The target is a DinB superfamily protein from a Chloroflexota bacterium, or possibly one domain of it. Its site is a largely helical surface, where a patch of alanines and valines lies among aromatic, polar and charged side chains.

Target sequence: MVIEARSSTADLDDARAKLVQSIVGLDDALLDEPGVVGDWSVRQALAHLLAWDAWGVAALVALERGQEFAQPDDDQMNLDWHARTRSLSGETLQRQLRTSRAEMVSLLAGMSDEERAQARYELGGHSMSPDKFIDGFIDHDTEHASEIRAWRKARGHA

The starting design is a minibinder of 93 residues: MSKIEKLSDLLKQLEEKAKELSEKDDLDVLIEIVYLMIEIMDVVIKIIEEGDEEEKKEAIEMLKDFEEKNGIDEEFKFLIDRLEKLIEYFIRR

All structures and outcomes here are computed, not measured, so read every change in binding as a prediction.

The binder meets the target mainly through its second and fourth helices. Its Leu30 and Val34 cover the target's nonpolar patch of Ala54, Val57, Ala58, Val61 and Ala62, while its Glu32 and Asp42 pair with target Arg84 and Arg95. Each design is made from, and compared with, the best one so far, called the parent.

What happens when the second helix takes V34L/Y35N/I38Y/K46L? The design is predicted to bind much more weakly. In the parent, Val34 sits on the nonpolar patch, Tyr35 lies against target Trp81 and Arg84, and Ile38 meets target Gln96, Thr99 and Ser100. The altered binder cannot be placed reliably, so there are no new contacts to explain the loss.

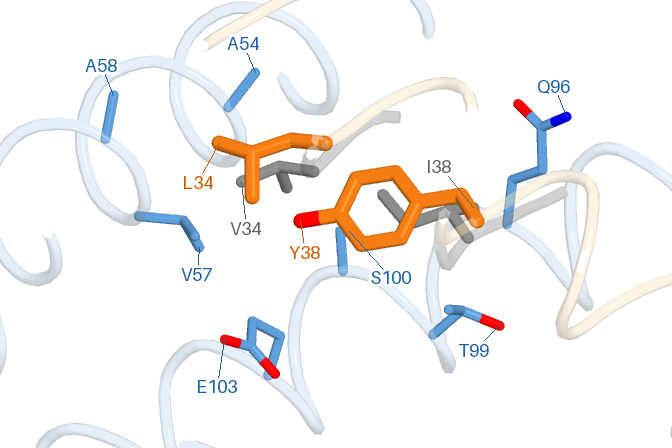
Binder substitutions I38Y/V34L near target Ala54, Val57, Gln96 and Thr99, with old side chains in gray, new ones in orange and target residues in blue. In every panel, a dashed line is a polar contact in that particular model; the text goes by what most predictions agree on, which may be fewer bonds.

How does V34F/F90L fare? It is predicted to bind more weakly. The ring at binder position 34 leaves target Ala54 and reaches Val61 and Glu103, while binder Leu90 keeps little of phenylalanine's contact with target Thr99 and Ala102. Either added bulk on the patch or lost packing from the fourth helix could be responsible.

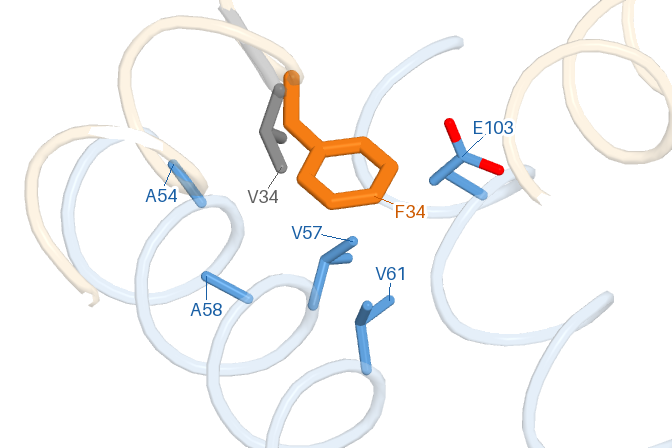
Binder V34F beside target Ala54, Val57, Ala58, Val61 and Glu103.

What should we expect from L21A/E32Q/E39D/K46L? This binder is predicted to bind far more weakly. Its Gln32 gives up the salt bridge to target Arg84, although its Asp39 forms one instead, and its Tyr35 switches hydrogen bond partners from target Gln96 to Trp81. K46L removes a positive charge beside target Arg95, but any relief is evidently outweighed.

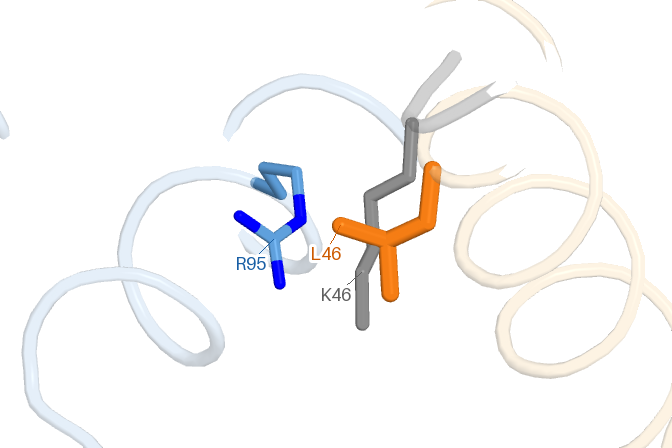
Binder K46L next to target Arg95.

And if the substitutions are I31Y/Y35F/K46Q/K85H? The result is predicted to bind more weakly. Binder Tyr31 adds contact with target Ala54, and binder His85 settles against target Ser106. However, binder Phe35 lacks the hydroxyl that bonded to target Gln96, a plausible cost, though the four substitutions cannot be separated.

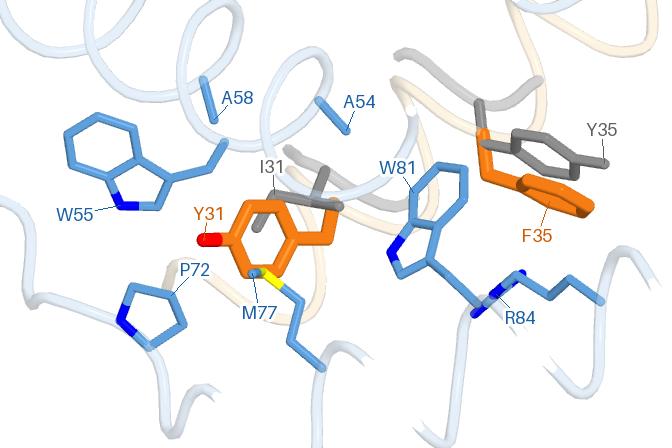
Binder I31Y/Y35F with target Ala54, Trp55, Trp81 and Arg84.

What does L27S/M41Q do? The design is predicted to bind more tightly and becomes the parent. Binder Leu27 rested on target Ala58 and Phe69; serine keeps the Phe69 contact and hydrogen bonds to the backbone of target Ala70. Binder Leu30 and Ile31 now reach Phe69 too, and binder Leu21 meets target Arg65. A small polar side chain may suit the backbone of this target loop, but binder Gln41, which lies on target Thr99 as methionine did, may share the credit.

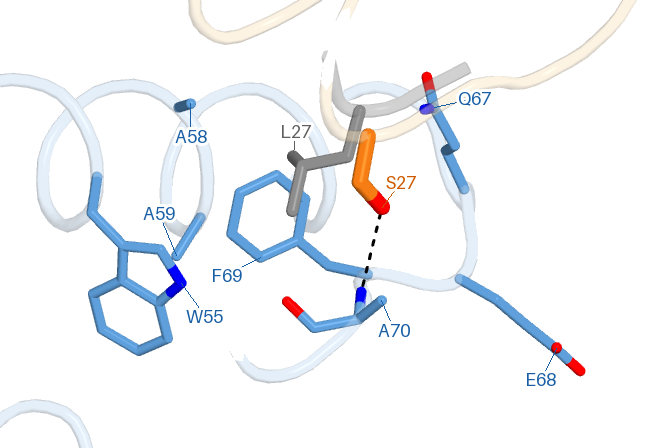
Binder L27S near target Ala58, Phe69 and Ala70.

Where does L30Y/I45K lead? Against the new parent, it is predicted to bind more weakly. Binder Tyr30 keeps most of leucine's partners but loses target Ala62, and binder Ser27 loses its bond to target Ala70. Binder Lys45 only grazes target Thr99, so the likelier cause is the larger ring disturbing the fit beside the loop.

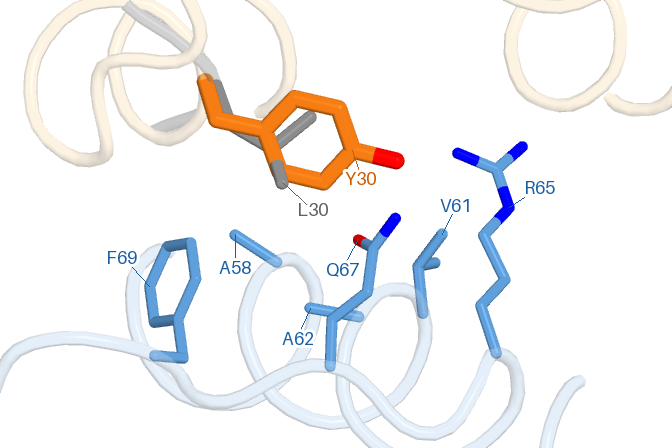
Binder L30Y among target Ala58, Val61, Ala62 and Phe69.

What about L21I/L30F/E75Q/F78I? This combination is predicted to bind more weakly. Like tyrosine, binder Phe30 misses target Ala62, and the bond from binder Ser27 disappears again. Binder Ile21 no longer holds target Arg65, and binder Ile78 loses the contacts phenylalanine made with target Val61 and Arg65, so several neighboring supports go together.

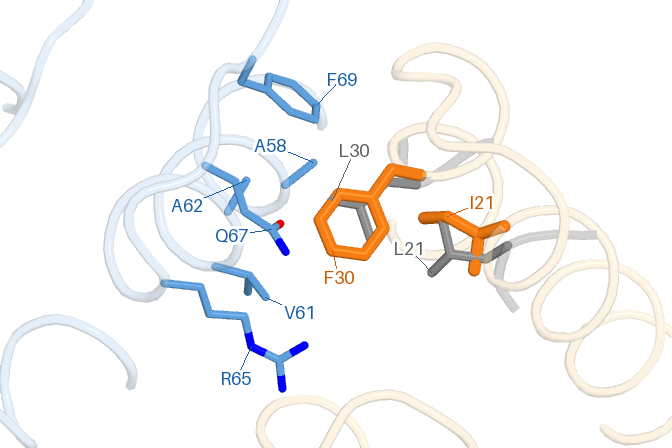
Binder L30F/L21I with target Val61, Ala62, Arg65 and Phe69.

How does the interface respond to D26N/V34Y/Q41E/F78Q? The design is predicted to bind much more weakly. Binder Tyr34 leaves target Val57 and Ala58, binder Gln78 makes no lasting contact, and the whole binder shifts. Its Glu41 gains a salt bridge to target Arg95, which apparently cannot repay the disrupted nonpolar packing and the hydrogen bonds lost by binder Ser27 and Tyr35.

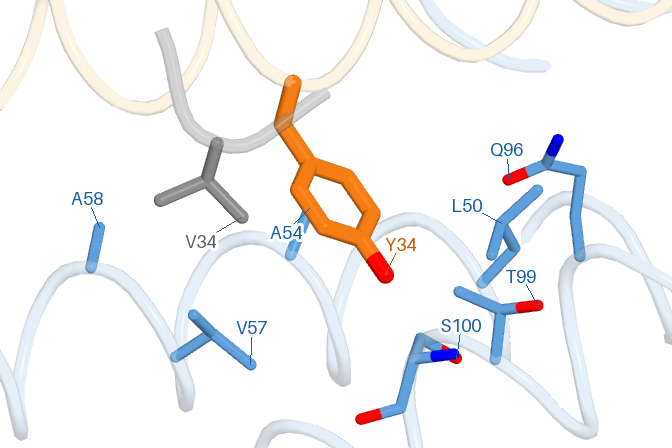
Binder V34Y near target Ala54, Val57, Ala58 and Ser100.

What follows from L21Y/I31A/E32I/V34Y? It is predicted to bind far more weakly. Of valine's target partners, binder Tyr34 retains only Val57. Binder Ala31 falls short of target Phe69, and binder Ile32 cannot form a salt bridge with target Arg84. The binder's unchanged Leu30 also loses target Val61 and Ala62, suggesting that the poor fit spreads along the helix.

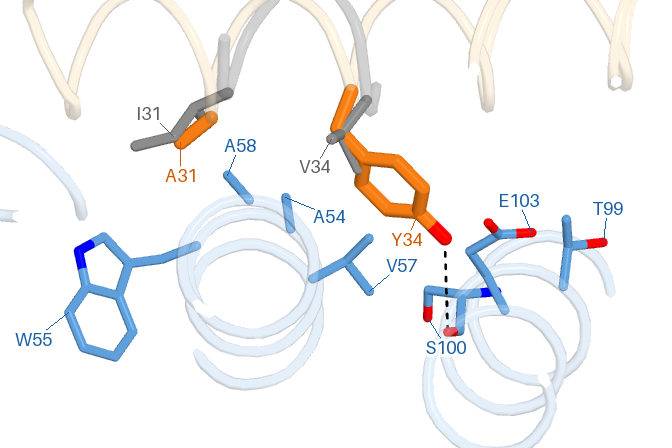
Binder V34Y/I31A facing target Ala54, Trp55, Val57 and Ala58.

Which way does L21R/L30E/E32D/F78L go? The binder is predicted to bind more weakly. Its Asp32 preserves the salt bridge to target Arg84, but its Glu30 leaves target Ala58, Val61 and Ala62, plausibly because a carboxylate is costly to bury on a nonpolar surface. Binder Arg21 and Leu78 also lose their hold on the target.

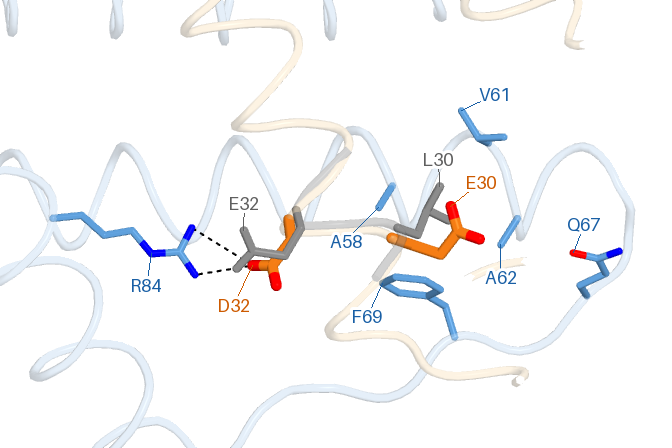
Binder L30E/E32D with target Ala58, Val61, Phe69 and Arg84.

What is the effect of E32S/F78Y? With this pair, the design is predicted to bind more weakly. Binder Tyr78 lies against target Val57, Val61 and Leu107, giving up Arg65 but adding a hydrogen bond to target Glu103. Binder Ser32 merely brushes target Arg84, and the missing salt bridge may outweigh what the tyrosine gains.

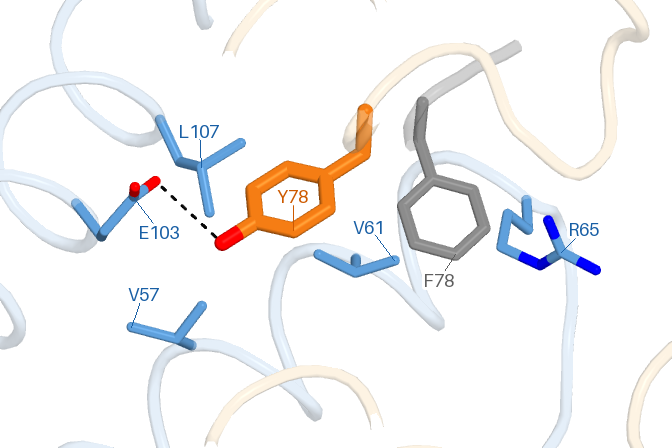
Binder F78Y among target Val57, Val61, Glu103 and Leu107.

How does L21Y/D25G/V34A/E75G compare with the parent? It is predicted to bind much more weakly. Binder Ala34 no longer reaches target Ala58. With the glycines, the binder loses loop contacts to target Gln67 and Arg65, and those loops may become more flexible. Binder Tyr21 gains a hydrogen bond to target Gln67, but the parent's salt bridge from Arg82 to target Glu103 is gone.

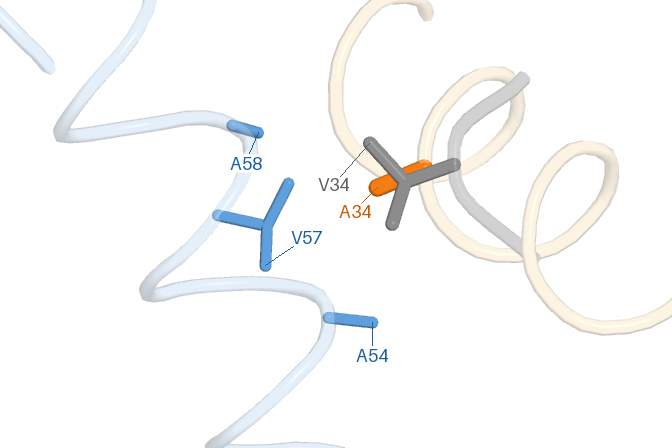
Binder V34A over target Ala54, Val57 and Ala58.

What comes of I31V/V34A/Q41L/G71K? This design is predicted to bind more weakly. Binder Val31 keeps target Trp55 and trades Phe69 for Ala58, binder Leu41 stays on target Thr99, and binder Lys71 finds no stable partner. Binder Ala34 again loses target Ala58, suggesting that a lone methyl group underfills this spot.

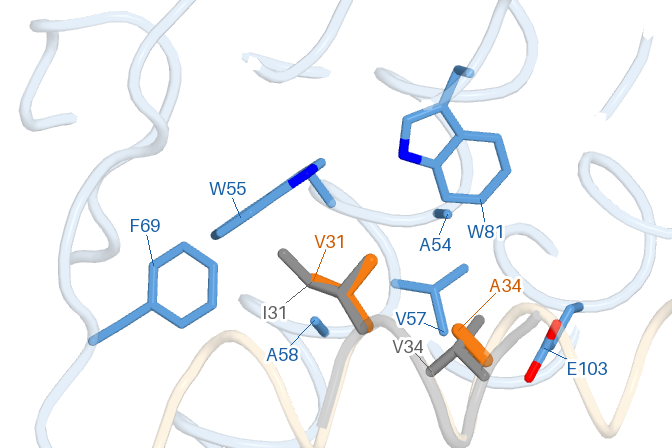
Binder I31V/V34A near target Ala54, Trp55, Ala58 and Phe69.

What if the parent takes L30Q/Y35H/K46I/R82K? Then it is predicted to bind far more weakly. Binder Gln30 keeps only target Phe69, just as glutamate did, so even an uncharged polar group seems ill suited to the patch. Binder His35 retains target Trp81 but loses Arg84 and Gln96. Binder Lys82 still pairs with target Glu103, and binder Ile46 still touches target Arg95, which points suspicion toward positions 30 and 35.

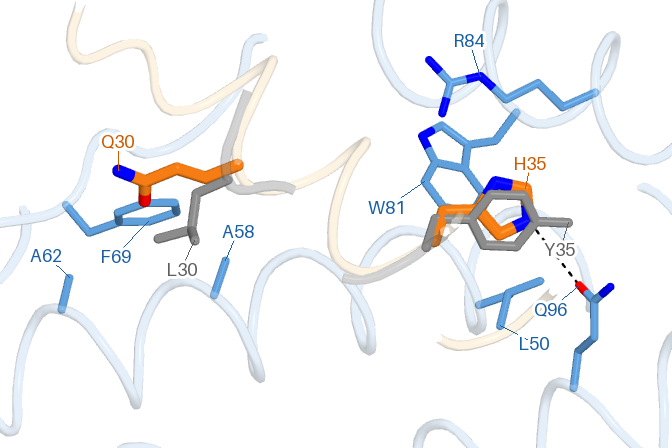
Binder Y35H/L30Q with target Ala58, Phe69, Trp81, Arg84 and Gln96.

How does S27Y/K46D turn out? The design is predicted to bind much more weakly. Binder Tyr27 bonds to the backbone of target Trp55 and Ala59 instead of Ala70, and binder Ile31 loses target Phe69. Binder Asp46 makes no lasting contact with target Arg95, despite their opposite charges. These exchanges do not clearly explain so large a loss.

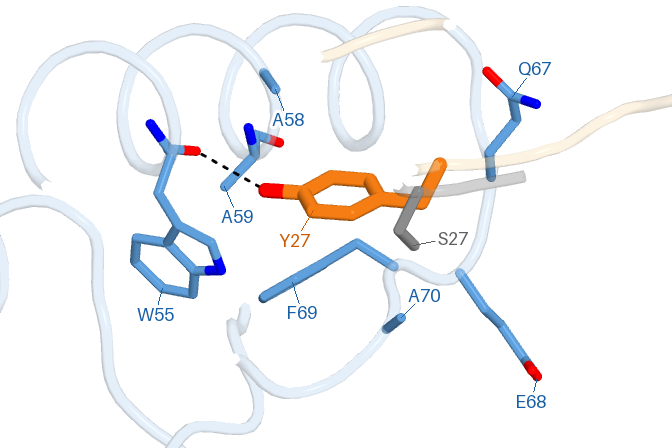
Binder S27Y beside target Trp55, Ala59, Phe69 and Ala70.

What do we get from S2T/I31V/I45K/F78Y? This design is predicted to bind more tightly, and all four substitutions pass into the new parent. Binder Tyr78 keeps target Val61, adds Leu107 and hydrogen bonds to target Glu103, as does binder Gln41, while binder Phe76 takes over against target Arg65. Binder Val31 rests on target Trp55 and Ala58; binder Thr2 and Lys45 make little or no contact.

Tyrosine plausibly suits a spot where nonpolar side chains adjoin a carboxylate, though no substitution is isolated. F78Y, I31V and I45K each appeared earlier in a design with weaker predicted binding, so a group's result is no verdict on each member.

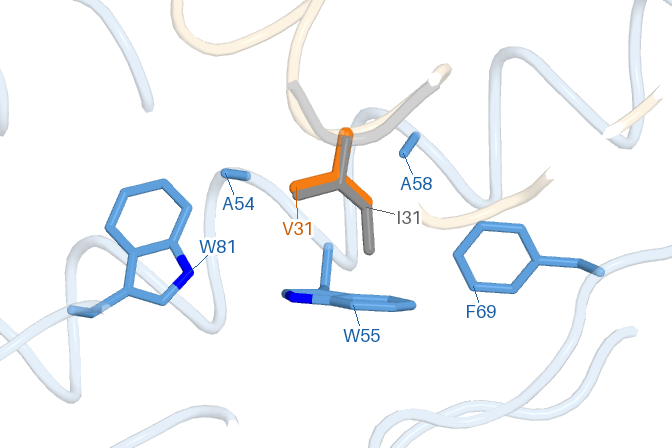
Binder I31V near target Trp55, Ala58 and Phe69.

What does L21Y/V34A do to this parent? The result is predicted to bind more weakly. Binder position 21 exchanges contact with target Arg65 for a hydrogen bond to Gln67, and binder Ala34 this time loses target Ala54. Alanine again covers less of the patch than valine, although the tyrosine may also carry a cost.

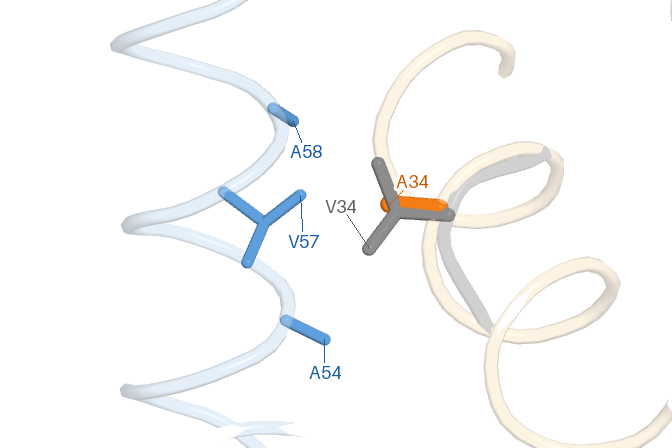
Binder V34A against target Ala54, Val57 and Ala58.

And what of L30Y/R82Q? It is predicted to bind far more weakly. Binder Tyr30 gains target Phe69 but loses Ala62, and binder Gln82 gives up arginine's salt bridge to target Glu103. The bridge from binder Asp42 to target Arg95 also breaks, so lost charge pairs probably compound a poorer fit at position 30.

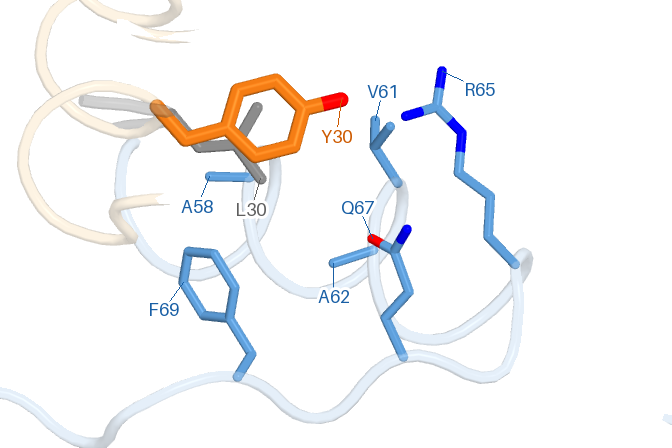
Binder L30Y with target Ala58, Val61, Ala62 and Phe69.

The best design overall carries S2T/L27S/I31V/M41Q/I45K/F78Y. It is predicted to bind much more tightly than the starting design, and its interface is modeled with confidence.

Final sequence: MTKIEKLSDLLKQLEEKAKELSEKDDSDVLVEIVYLMIEIQDVVKKIIEEGDEEEKKEAIEMLKDFEEKNGIDEEFKYLIDRLEKLIEYFIRR

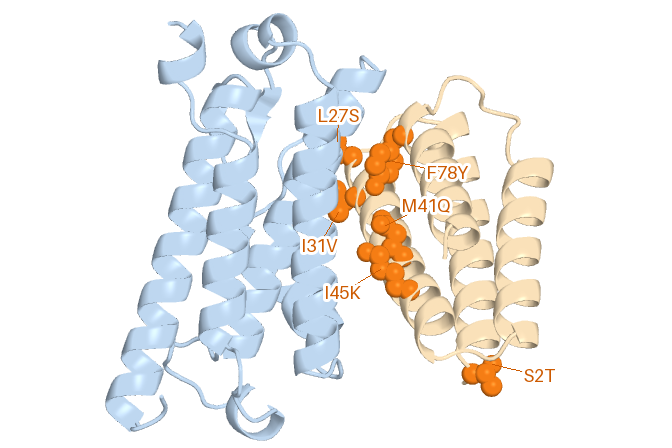
The whole final complex, with the target in pale blue, the binder in pale orange and side chains that differ from the start as orange spheres.

So what does this target want from a binder? The predictions favor moderately sized aliphatic side chains along the second helix: Leu30, Val31 and Val34 over the target's nonpolar patch and Trp55, and Ile38 against target Gln96, Thr99 and Ser100. Around these they favor hydrogen bonding groups, with a small binder Ser27 at the backbone of target Ala70 and binder Gln41 at target Glu103. Tyrosines serve both roles: binder Tyr35 lies on target Trp81 and bonds to Gln96, while binder Tyr78 lies on target Val61 and Leu107 and bonds to Glu103. Complementary charges complete the interface, with binder Glu32, Asp42 and Arg82 facing target Arg84, Arg95 and Glu103, respectively.

The predictions disfavor binders with aromatic or polar residues at position 30, side chains larger or smaller than valine at 34, replacements for tyrosine at 35, nonaromatic residues at 78, or neutral residues at 32 or 82. Because the substitutions always come in groups, each preference is an inference, best supported where it recurs in different combinations, as at binder positions 30 and 34.